Mutating an antibody Fv against a carrier domain

A methionine near the start of the target's first helix lay under the antibody's light chain, in a hydrophobic patch bordered by aspartates. The target was a carrier domain-containing protein from an Anaerolineales bacterium. All structures and binding effects here were computed, and would need experiments to confirm them.

Target: MSMQTVNMAQIQTTLLDVLSNLAPEKDLSLYESNTGIQEALDIDSFDYLNFLIELESLYGVAVPEADYDQLVTLDDVVDYLLDRL

Starting Fv: VH: QVQLKESGPGILQPSQTLSLTCSFSGFSSPSEIGAFSWIRQPSGKGLEWLAHIYQDDEKSYNPSLKSRLKISKDTSNNQVFLKITSVDTADTATYYCVQRRKAYWGQGTSVTVSS VL: DIVLTQSPGSLAVSLGQRATISCRASESLQLFSFNLLHWYQQKPGQPPKLLIYRASNRASGIPDRFSGSGSRTDFTLTINPVEADDVATYYCQQSYEDPRTFGAGTKLEIK

Co-folded model of the target and the binder:
């Protein structure tokens, strides 16, 4: 699916919606964007990989496996997207 | 290293279509190519963002000129394009191609719309 | 559209002194922990050169006498100490929403 025309103001809402679907039992108001996503949301590596794959689909930004180790926090993810959008 | 170079007609007349090409090179891999913008600057004046093309070919336009602008790319030939239809003297400016990631700018190409 | 208001429009500063340039946005530019406000330097006959990205991060190769600060709507570029090579026009630019917009520019001159 092609993403909507990129709306930087909506990046926060979109990413939080994706995270809430991966960890519906977590209170995302407690999540600090500079902490590790996988550890903070207590999701396994499969769910975290799917999150990264969904970013490619949502934003049309290639995320090669070589870059996965720099994508740990929500801030890391936003930083990565802002460089490529 | 990464280089961007704009080319265009130099001079054209009102009502014509301005066609600009940005040729780019020096990227390490296709994933580093990313997104591009066109920005213009009339002589002695400020900068105006015109259009953006994303890696997935989605496009965004300055709404004040939207009906006249068309951005496109051909990544197999390392090129980004901009067309501006129905030009007039207000379109006289230096036009820059900008690679979004790390903000690489071309040197600019001067366009004059002569009355 | 987000309007960026730069002040002053021009300033003259003695060599070795501090120059301070302000940029105020009509809406908050904050996205998570980021502020999507950037600073460019432009010398005559040259394209703009990125100095500071996302409010406070120096671009590659930019000396540490250039610094940026601020958040949300109020941003500052500081040049300290000012050198002769800094004579240029400085622009702020937001990437928070389309159309991406620039301030009107601030010309820096040496007294």
């Amino acid at each position: 699916m092609s993403m909507q025309t990129v709306n930087m103001a909506q990046i926060q809402t979109t990413l939080l919606d994706v995270l809430s679907n991966l960890a519906p039992e977590k209170d995302l108001s407690l999540y600090e964007s500079n902490t590790g996503i996988q550890e903070a949301l207590d999701i396994d590596s499969f769910d975290y990989l799917n999150f990264l794959i969904e970013l490619e689909s949502l934003y049309g930004v290639a995320v090669p496996e070589a870059d996965y180790d720099q994508l740990v926090t929500l801030d890391d993810v936003v930083d990565y997207l802002l460089d490529r959008l | 290293q990464v280089q961007l170079k704009e080319s265009g007609p130099g001079i054209l007349q009102p009502s014509q279509t301005l066609s600009l090409t940005c040729s780019f090179s020096g990227f390490s891999s296709p994933s580093e190519i990313g997104a591009f913008s066109w920005i213009r600057q009339p002589s002695g004046k400020g900068l105006e963002w015109l259009a953006h093309i994303y890696q997935d070919d989605e496009k965004s336009y300055n709404p004040s000129l939207k009906s006249r602008l068309k951005i496109s790319k051909d990544t197999s030939n390392n090129q980004v394009f901009l067309k501006i239809t129905s030009v007039d003297t207000a379109d006289t400016a230096t036009y820059y191609c900008v690679q979004r990631r790390k903000a690489y700018w071309g040197q600019g190409t001067s366009v004059t719309v002569s009355s | 559209d987000i309007v960026l208001t730069q002040s002053p429009g021009s300033l003259a500063v003695s060599l070795g002194q501090r120059a301070t340039i302000s940029c105020r946005a009509s809406e908050s530019l904050q996205l998570f922990s980021f502020n999507l406000l950037h600073w460019y330097q432009q010398k005559p006959g040259q394209p703009p050169k990125l100095l500071i990205y996302r409010a406070s991060n120096r671009a590659s190769g930019i000396p540490d006498r250039f610094s940026g600060s601020g958040s949300r709507t109020d941003f500052t570029l500081t040049i300290n100490p000012v050198e002769a090579d800094d004579v240029a026009t400085y622009y702020c630019q937001q990437s928070y929403e389309d159309p991406r917009t620039f301030g009107a520019g601030t010309k820096l001159e040496i007294k």

That methionine was Met8, against which light Leu36 rested. CDR-L1 covered the surrounding helices, while CDR-H2 reached the target's termini. Numbering is sequential along each chain; antibody residues are marked heavy or light, and unmarked residues are the target's. The starting Fv was the initial reference.

The first variant was light Leu31Phe + light Glu97Lys. The leucine had touched Ile11, Gln12 and Val78, and the glutamate had no steady partner. According to the prediction, the variant bound better, and it became the reference. The phenylalanine also reached Met8 and Leu82, the lysine grazed Val6 and Asn7, and light Phe32 gained Leu15 and a backbone hydrogen bond to Gln12. Fuller hydrophobic packing was a plausible cause, though neither mutation was isolated.

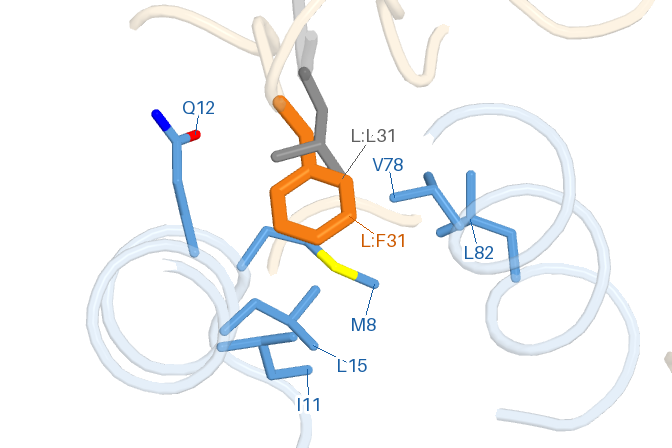
Light Leu31Phe, with the old side chain gray, the new one orange, and target residues including Met8, Val78 and Leu82 blue. The close-ups each come from a single predicted structure, whose polar contacts are dashed; only those that persist from model to model count as bonds in the text.

Light Phe32Tyr + light Tyr96Asn changed a phenylalanine lying against Gln12, Leu15, Leu16, Leu74 and Val78, and a tyrosine packed and hydrogen-bonded to Met8 and Ala9. In the model, the pair performed far worse than the reference. No reliable complex emerged, so contacts could not apportion the blame.

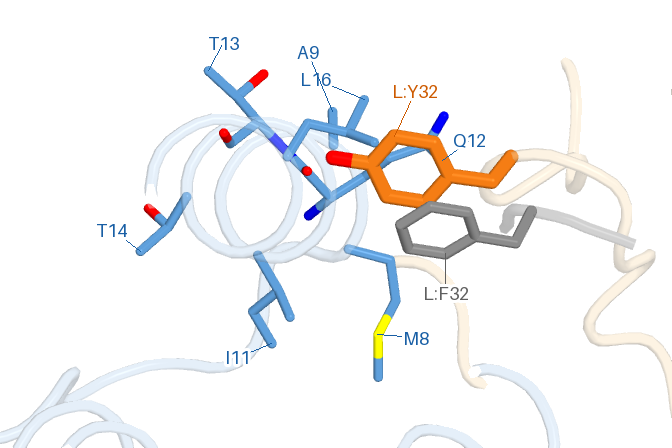
Light Phe32Tyr laid onto the earlier pose, near Gln12 and Leu16.

Heavy Tyr54Leu removed a ring that contacted Val6 and Leu85 and hydrogen-bonded to the Val6 backbone. It was a large predicted loss for binding. The Fv could not be placed with confidence; perhaps leucine was too short to bridge the target's two ends.

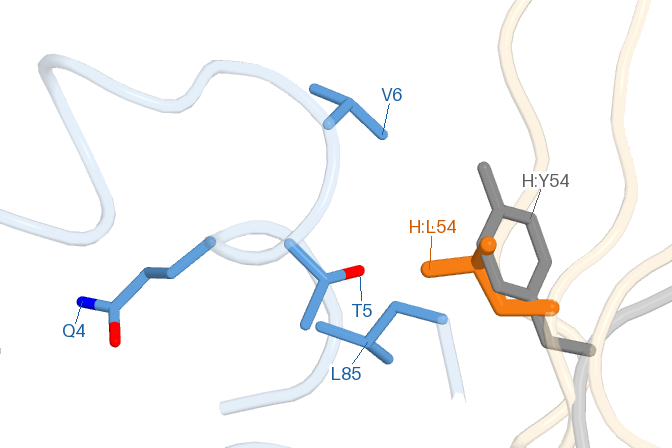
Heavy Tyr54Leu beside Val6 and Leu85.

Heavy Lys102Glu reversed a CDR-H3 charge that had no stable target contact. The variant was expected to bind more tightly, and became the reference. The glutamate found no partner either. Light Phe34 regained a contact with Asp79, and heavy Arg100 lost a hydrogen bond to Leu85, which did not explain the gain.

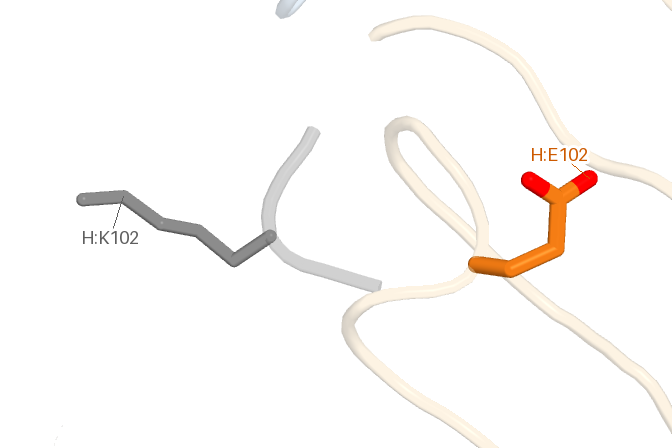
Heavy Lys102Glu, with the old binder laid onto the new pose and no target residue close enough to draw.

In heavy Gln55Arg + light Phe31Tyr, the glutamine had brushed Gly60, Val61 and Ala62, while the phenylalanine sat among Met8, Ile11, Gln12, Val78 and Leu82. The prediction had this variant binding far worse than the reference, without a trustworthy pose. Burying a hydroxyl may have been costly, but the arginine could also have been responsible.

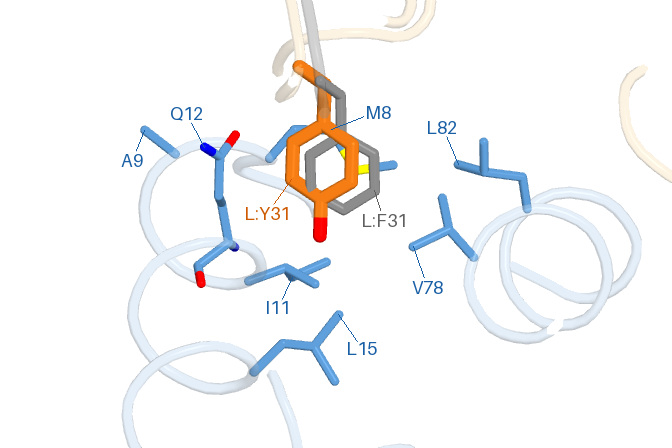
Light Phe31Tyr laid onto the earlier pose, among Met8, Ile11, Val78 and Leu82.

Heavy Tyr54Thr + light Phe32Leu replaced the ring on Val6 and Leu85 and the ring among Leu15, Leu16, Leu74 and Val78. Its computed performance fell far below the reference. The threonine kept only Leu85, and the leucine touched Gln12, Ser33 and Leu74. New heavy-chain backbone hydrogen bonds to Asp83 and Arg84 apparently could not repay the lost packing.

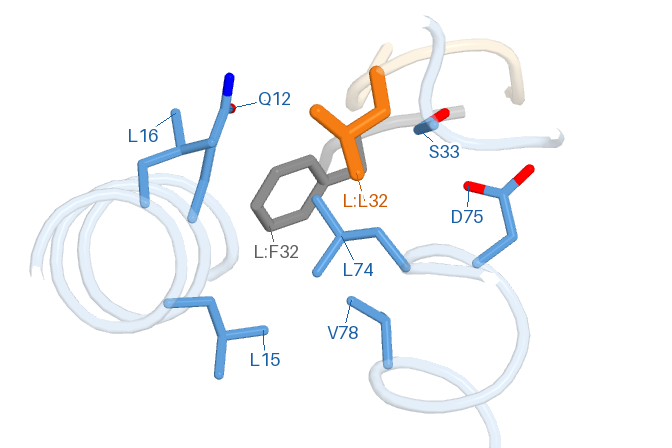
Light Phe32Leu near Gln12, Ser33 and Leu74 of the target.

Light Phe31Ser + light Lys97Thr changed the ring spanning Met8 to Leu82 and a lysine that only skimmed Val6. This was a large computed loss, with no dependable binding mode. Serine probably left the hydrophobic patch uncovered, although the threonine's share was unknown.

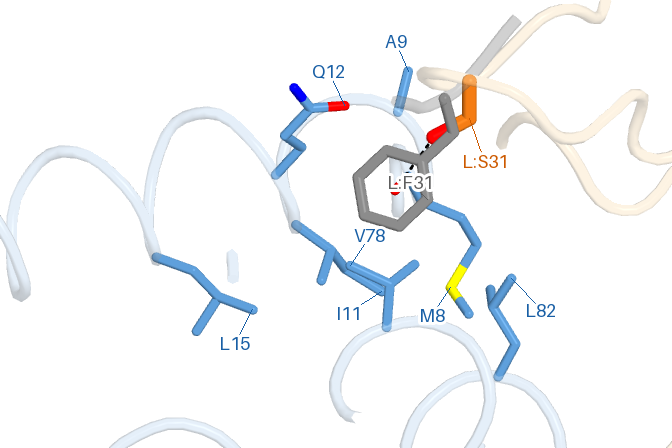
Light Phe31Ser facing Met8, Ile11, Val78 and Leu82.

Light Asp98Trp replaced a CDR-L3 aspartate that lay along Thr5 and Val6 and hydrogen-bonded to the Val6 backbone. The variant was expected to bind less tightly than the reference. Tryptophan hardly met either residue, and light Tyr96 lost its backbone bond to Met8. The indole was probably too bulky to lie along this segment.

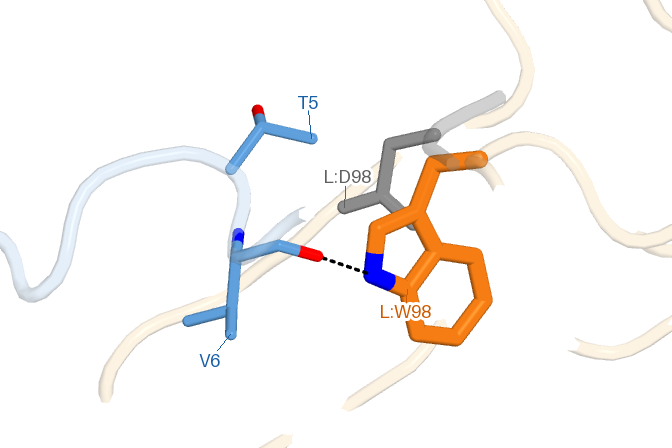
Light Asp98Trp beside Thr5 and Val6.

Heavy Arg100Ile removed an arginine that leaned on Asp83 and hydrogen-bonded to its backbone. By the prediction, it bound about as well as the reference, which was kept. Isoleucine made no lasting contact, suggesting that the arginine had added little.

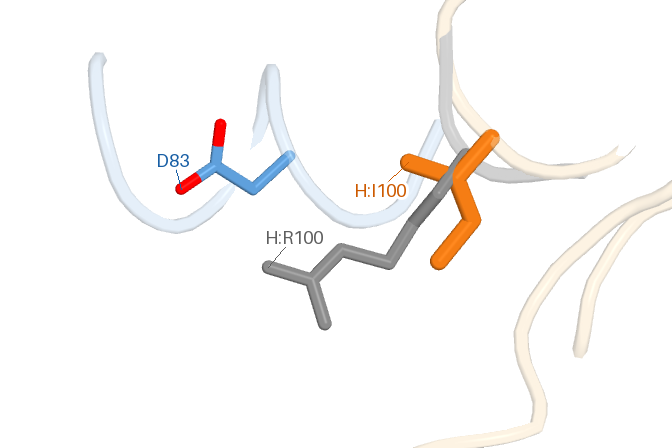
Heavy Arg100Ile near Asp83.

Heavy Asp56Glu lengthened a side chain that hydrogen-bonded to Ser2 and touched Gly60. In the model it performed far worse than the reference. Glutamate kept Gly60 but lost Ser2. With the charge unchanged, the placement of the carboxylate seemed to matter.

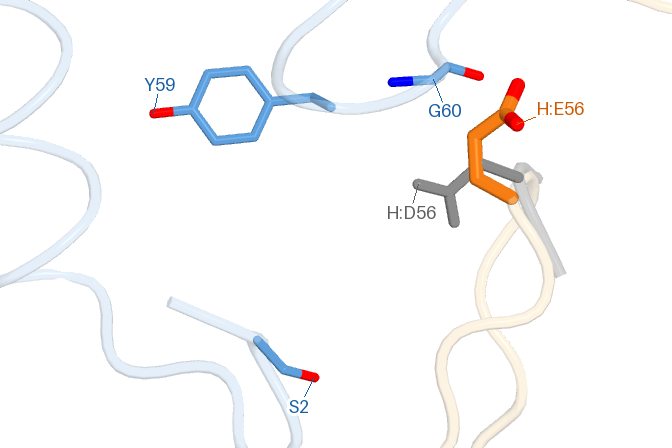
Heavy Asp56Glu with Ser2, Tyr59 and Gly60.

Light Asp98Asn neutralized the aspartate on Thr5 and Val6. It was roughly neutral for predicted binding and was not carried forward. Asparagine hydrogen-bonded to the Thr5 backbone instead. Light Tyr96 again lost its bond to Met8, so size explained the tryptophan result better than charge or that bond did.

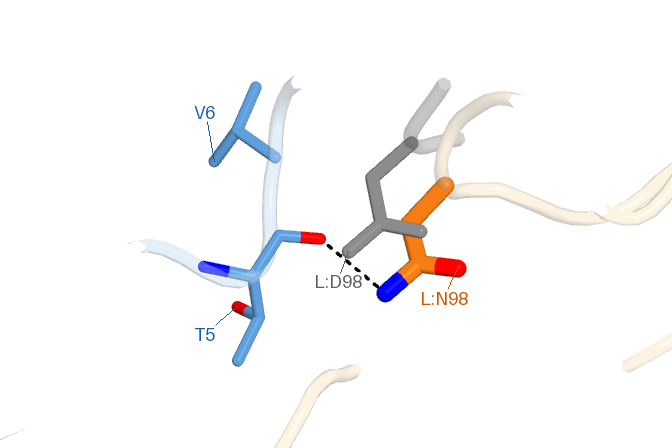
Light Asp98Asn beside Thr5 and Val6.

Heavy Ser60Met enlarged a serine in glancing contact with Gln4 and Thr5. The variant was expected to hold the target less tightly than the reference. Methionine settled on Thr5 and heavy Arg101 paired with Asp79, but light Phe34 left Asp79 and Leu82. The added bulk may have nudged the target away from CDR-L1.

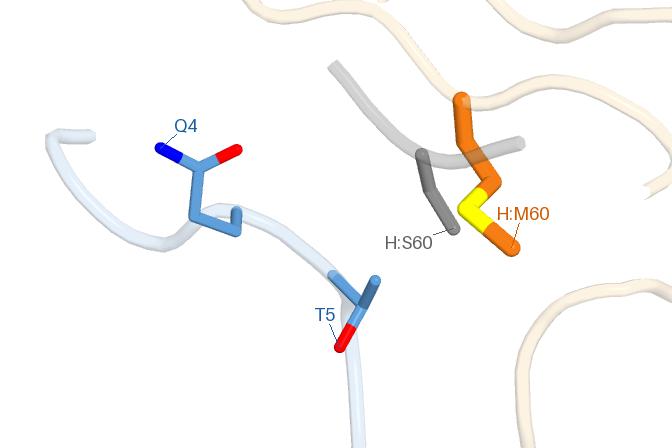
Heavy Ser60Met next to Gln4 and Thr5.

Heavy Glu32Trp replaced a CDR-H1 glutamate salt-bridged to Arg84. According to the prediction, it bound far worse than the reference. There was no credible pose to inspect, but both the lost charge pair and the added bulk could have contributed.

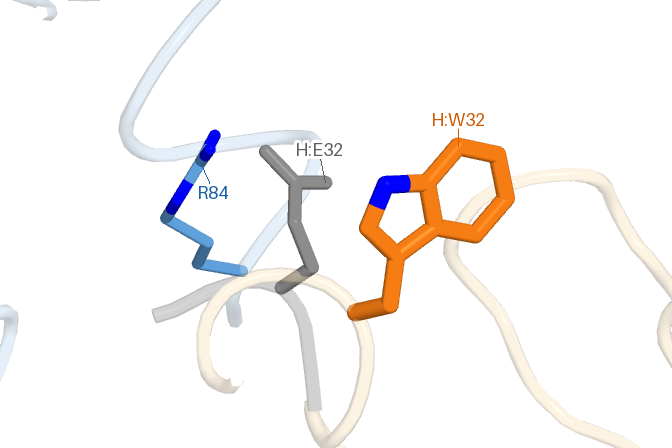
Heavy Glu32Trp near Arg84.

Heavy Lys59Asn changed a lysine that just reached Gln4. Its modelled performance was about on par with the reference, which stayed. Asparagine grazed Gln4 in the same way, as one might expect at the rim of an interface.

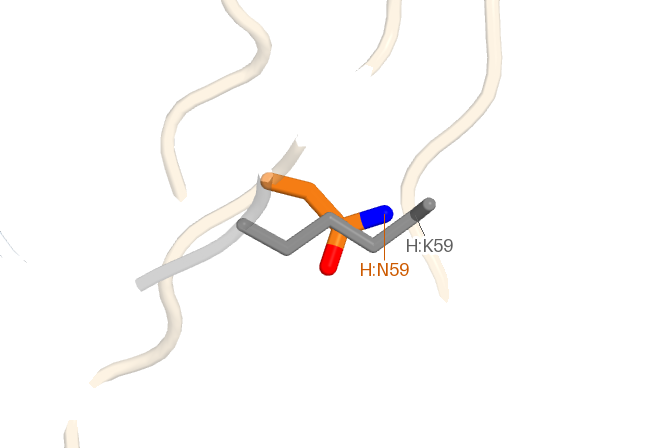
Heavy Lys59Asn, with no target residue near enough to show.

Heavy Tyr54Asn put a small amide in place of the ring on Val6 and Leu85. It was a predicted loss for binding. Asparagine held only Leu85, and light Phe34 lost Asp79 and Leu82. Leucine had fared worse still, so the tyrosine's reach and shape probably counted for more than hydrophobicity alone.

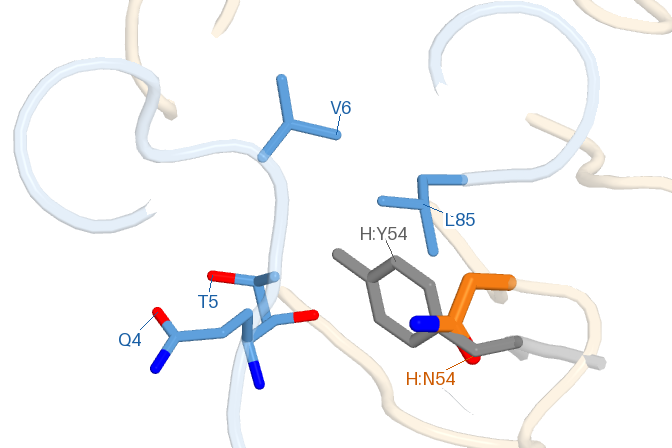
Heavy Tyr54Asn beside Val6 and Leu85.

Light Tyr96Asn, now alone, changed the residue that rested on Met8 and shared a backbone hydrogen bond with it. The variant was expected to bind far less tightly than the reference, and no pose was convincing. Asparagine offers the same backbone, which pointed to the ring. This mutation could have accounted for the earlier result with light Phe32Tyr.

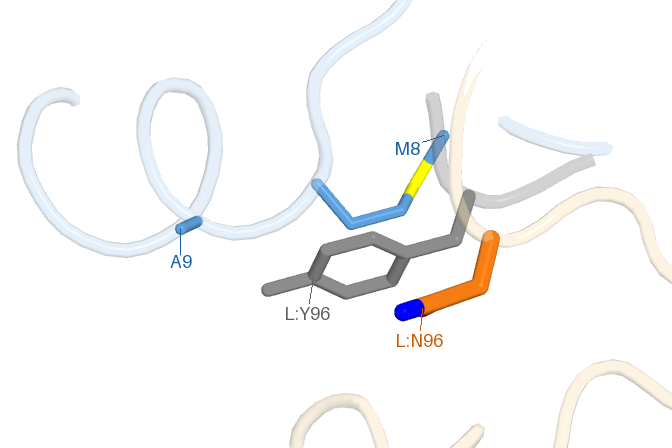
Light Tyr96Asn with Met8 and Ala9.

Light Phe32Leu, also alone, shrank the side chain touching Gln12, Leu15, Leu16, Leu74 and Val78. The prediction put it far behind the reference. Leucine retained only Gln12 and Leu74, and light Phe31 and light Phe34 both lost Leu82. The ring apparently filled the space between the helices and helped seat the whole loop.

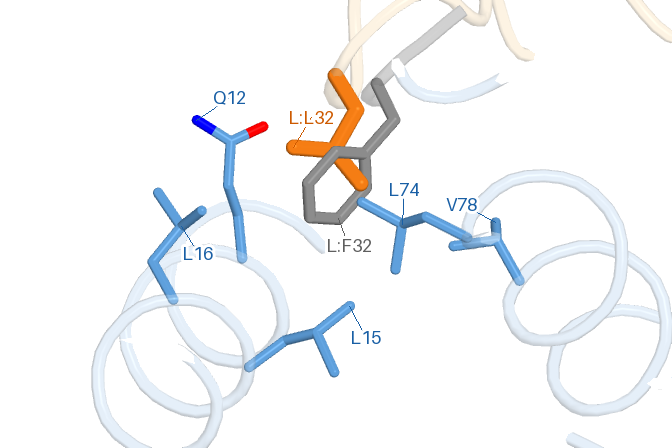
Light Phe32Leu among Gln12, Leu15, Leu16, Leu74 and Val78.

Light Phe34Arg replaced a ring lying over Asp75, Val78, Asp79 and Leu82. In the model it performed better than the reference and replaced it. Arginine gave up Val78, kept Asp75 and Leu82, and formed a salt bridge with Asp79, while heavy Tyr54 gained Met1. A long cationic side chain likely suited this border between hydrophobic and acidic surface.

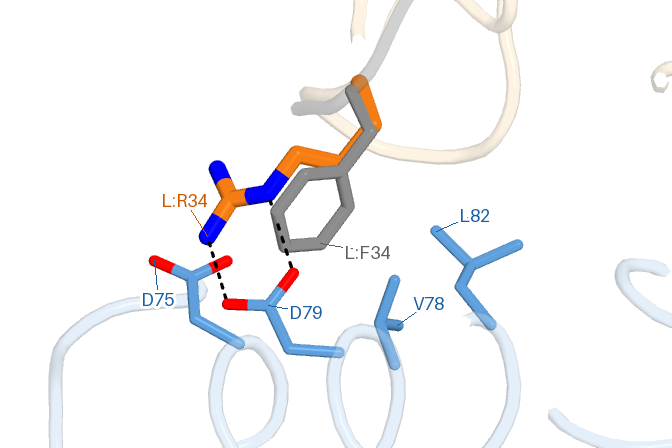
Light Phe34Arg with Asp75, Val78, Asp79 and Leu82.

The best design carried light Leu31Phe + light Phe34Arg + light Glu97Lys + heavy Lys102Glu. It was predicted to bind far better than the starting Fv, with a confidently modelled interface.

Final Fv: VH: QVQLKESGPGILQPSQTLSLTCSFSGFSSPSEIGAFSWIRQPSGKGLEWLAHIYQDDEKSYNPSLKSRLKISKDTSNNQVFLKITSVDTADTATYYCVQRREAYWGQGTSVTVSS VL: DIVLTQSPGSLAVSLGQRATISCRASESLQFFSRNLLHWYQQKPGQPPKLLIYRASNRASGIPDRFSGSGSRTDFTLTINPVEADDVATYYCQQSYKDPRTFGAGTKLEIK

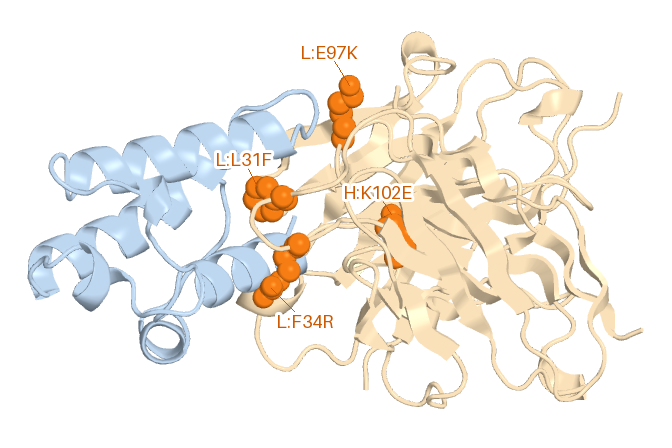
The final complex, with the target pale blue, the binder pale orange and side chains that differ from the start as orange spheres.

The predictions favored an aromatic core: light Phe31 and light Phe32 on the hydrophobic helical face, light Tyr96 on Met8, and heavy Tyr54 across Val6 and Leu85, though light Phe31 was only tested in paired mutations. Around that core they favored complementary charge, with light Arg34, light Arg54 and heavy Arg101 facing Asp79 and Asp83. They also favored keeping heavy Glu32 near Arg84, the short carboxylate of heavy Asp56, and a compact polar residue at light position 98. Heavy positions 59 and 100 each tolerated the one substitution tried. The changes they disfavored were shrinking the aromatics, lengthening heavy Asp56, and crowding the target's N-terminal segment with bulky side chains.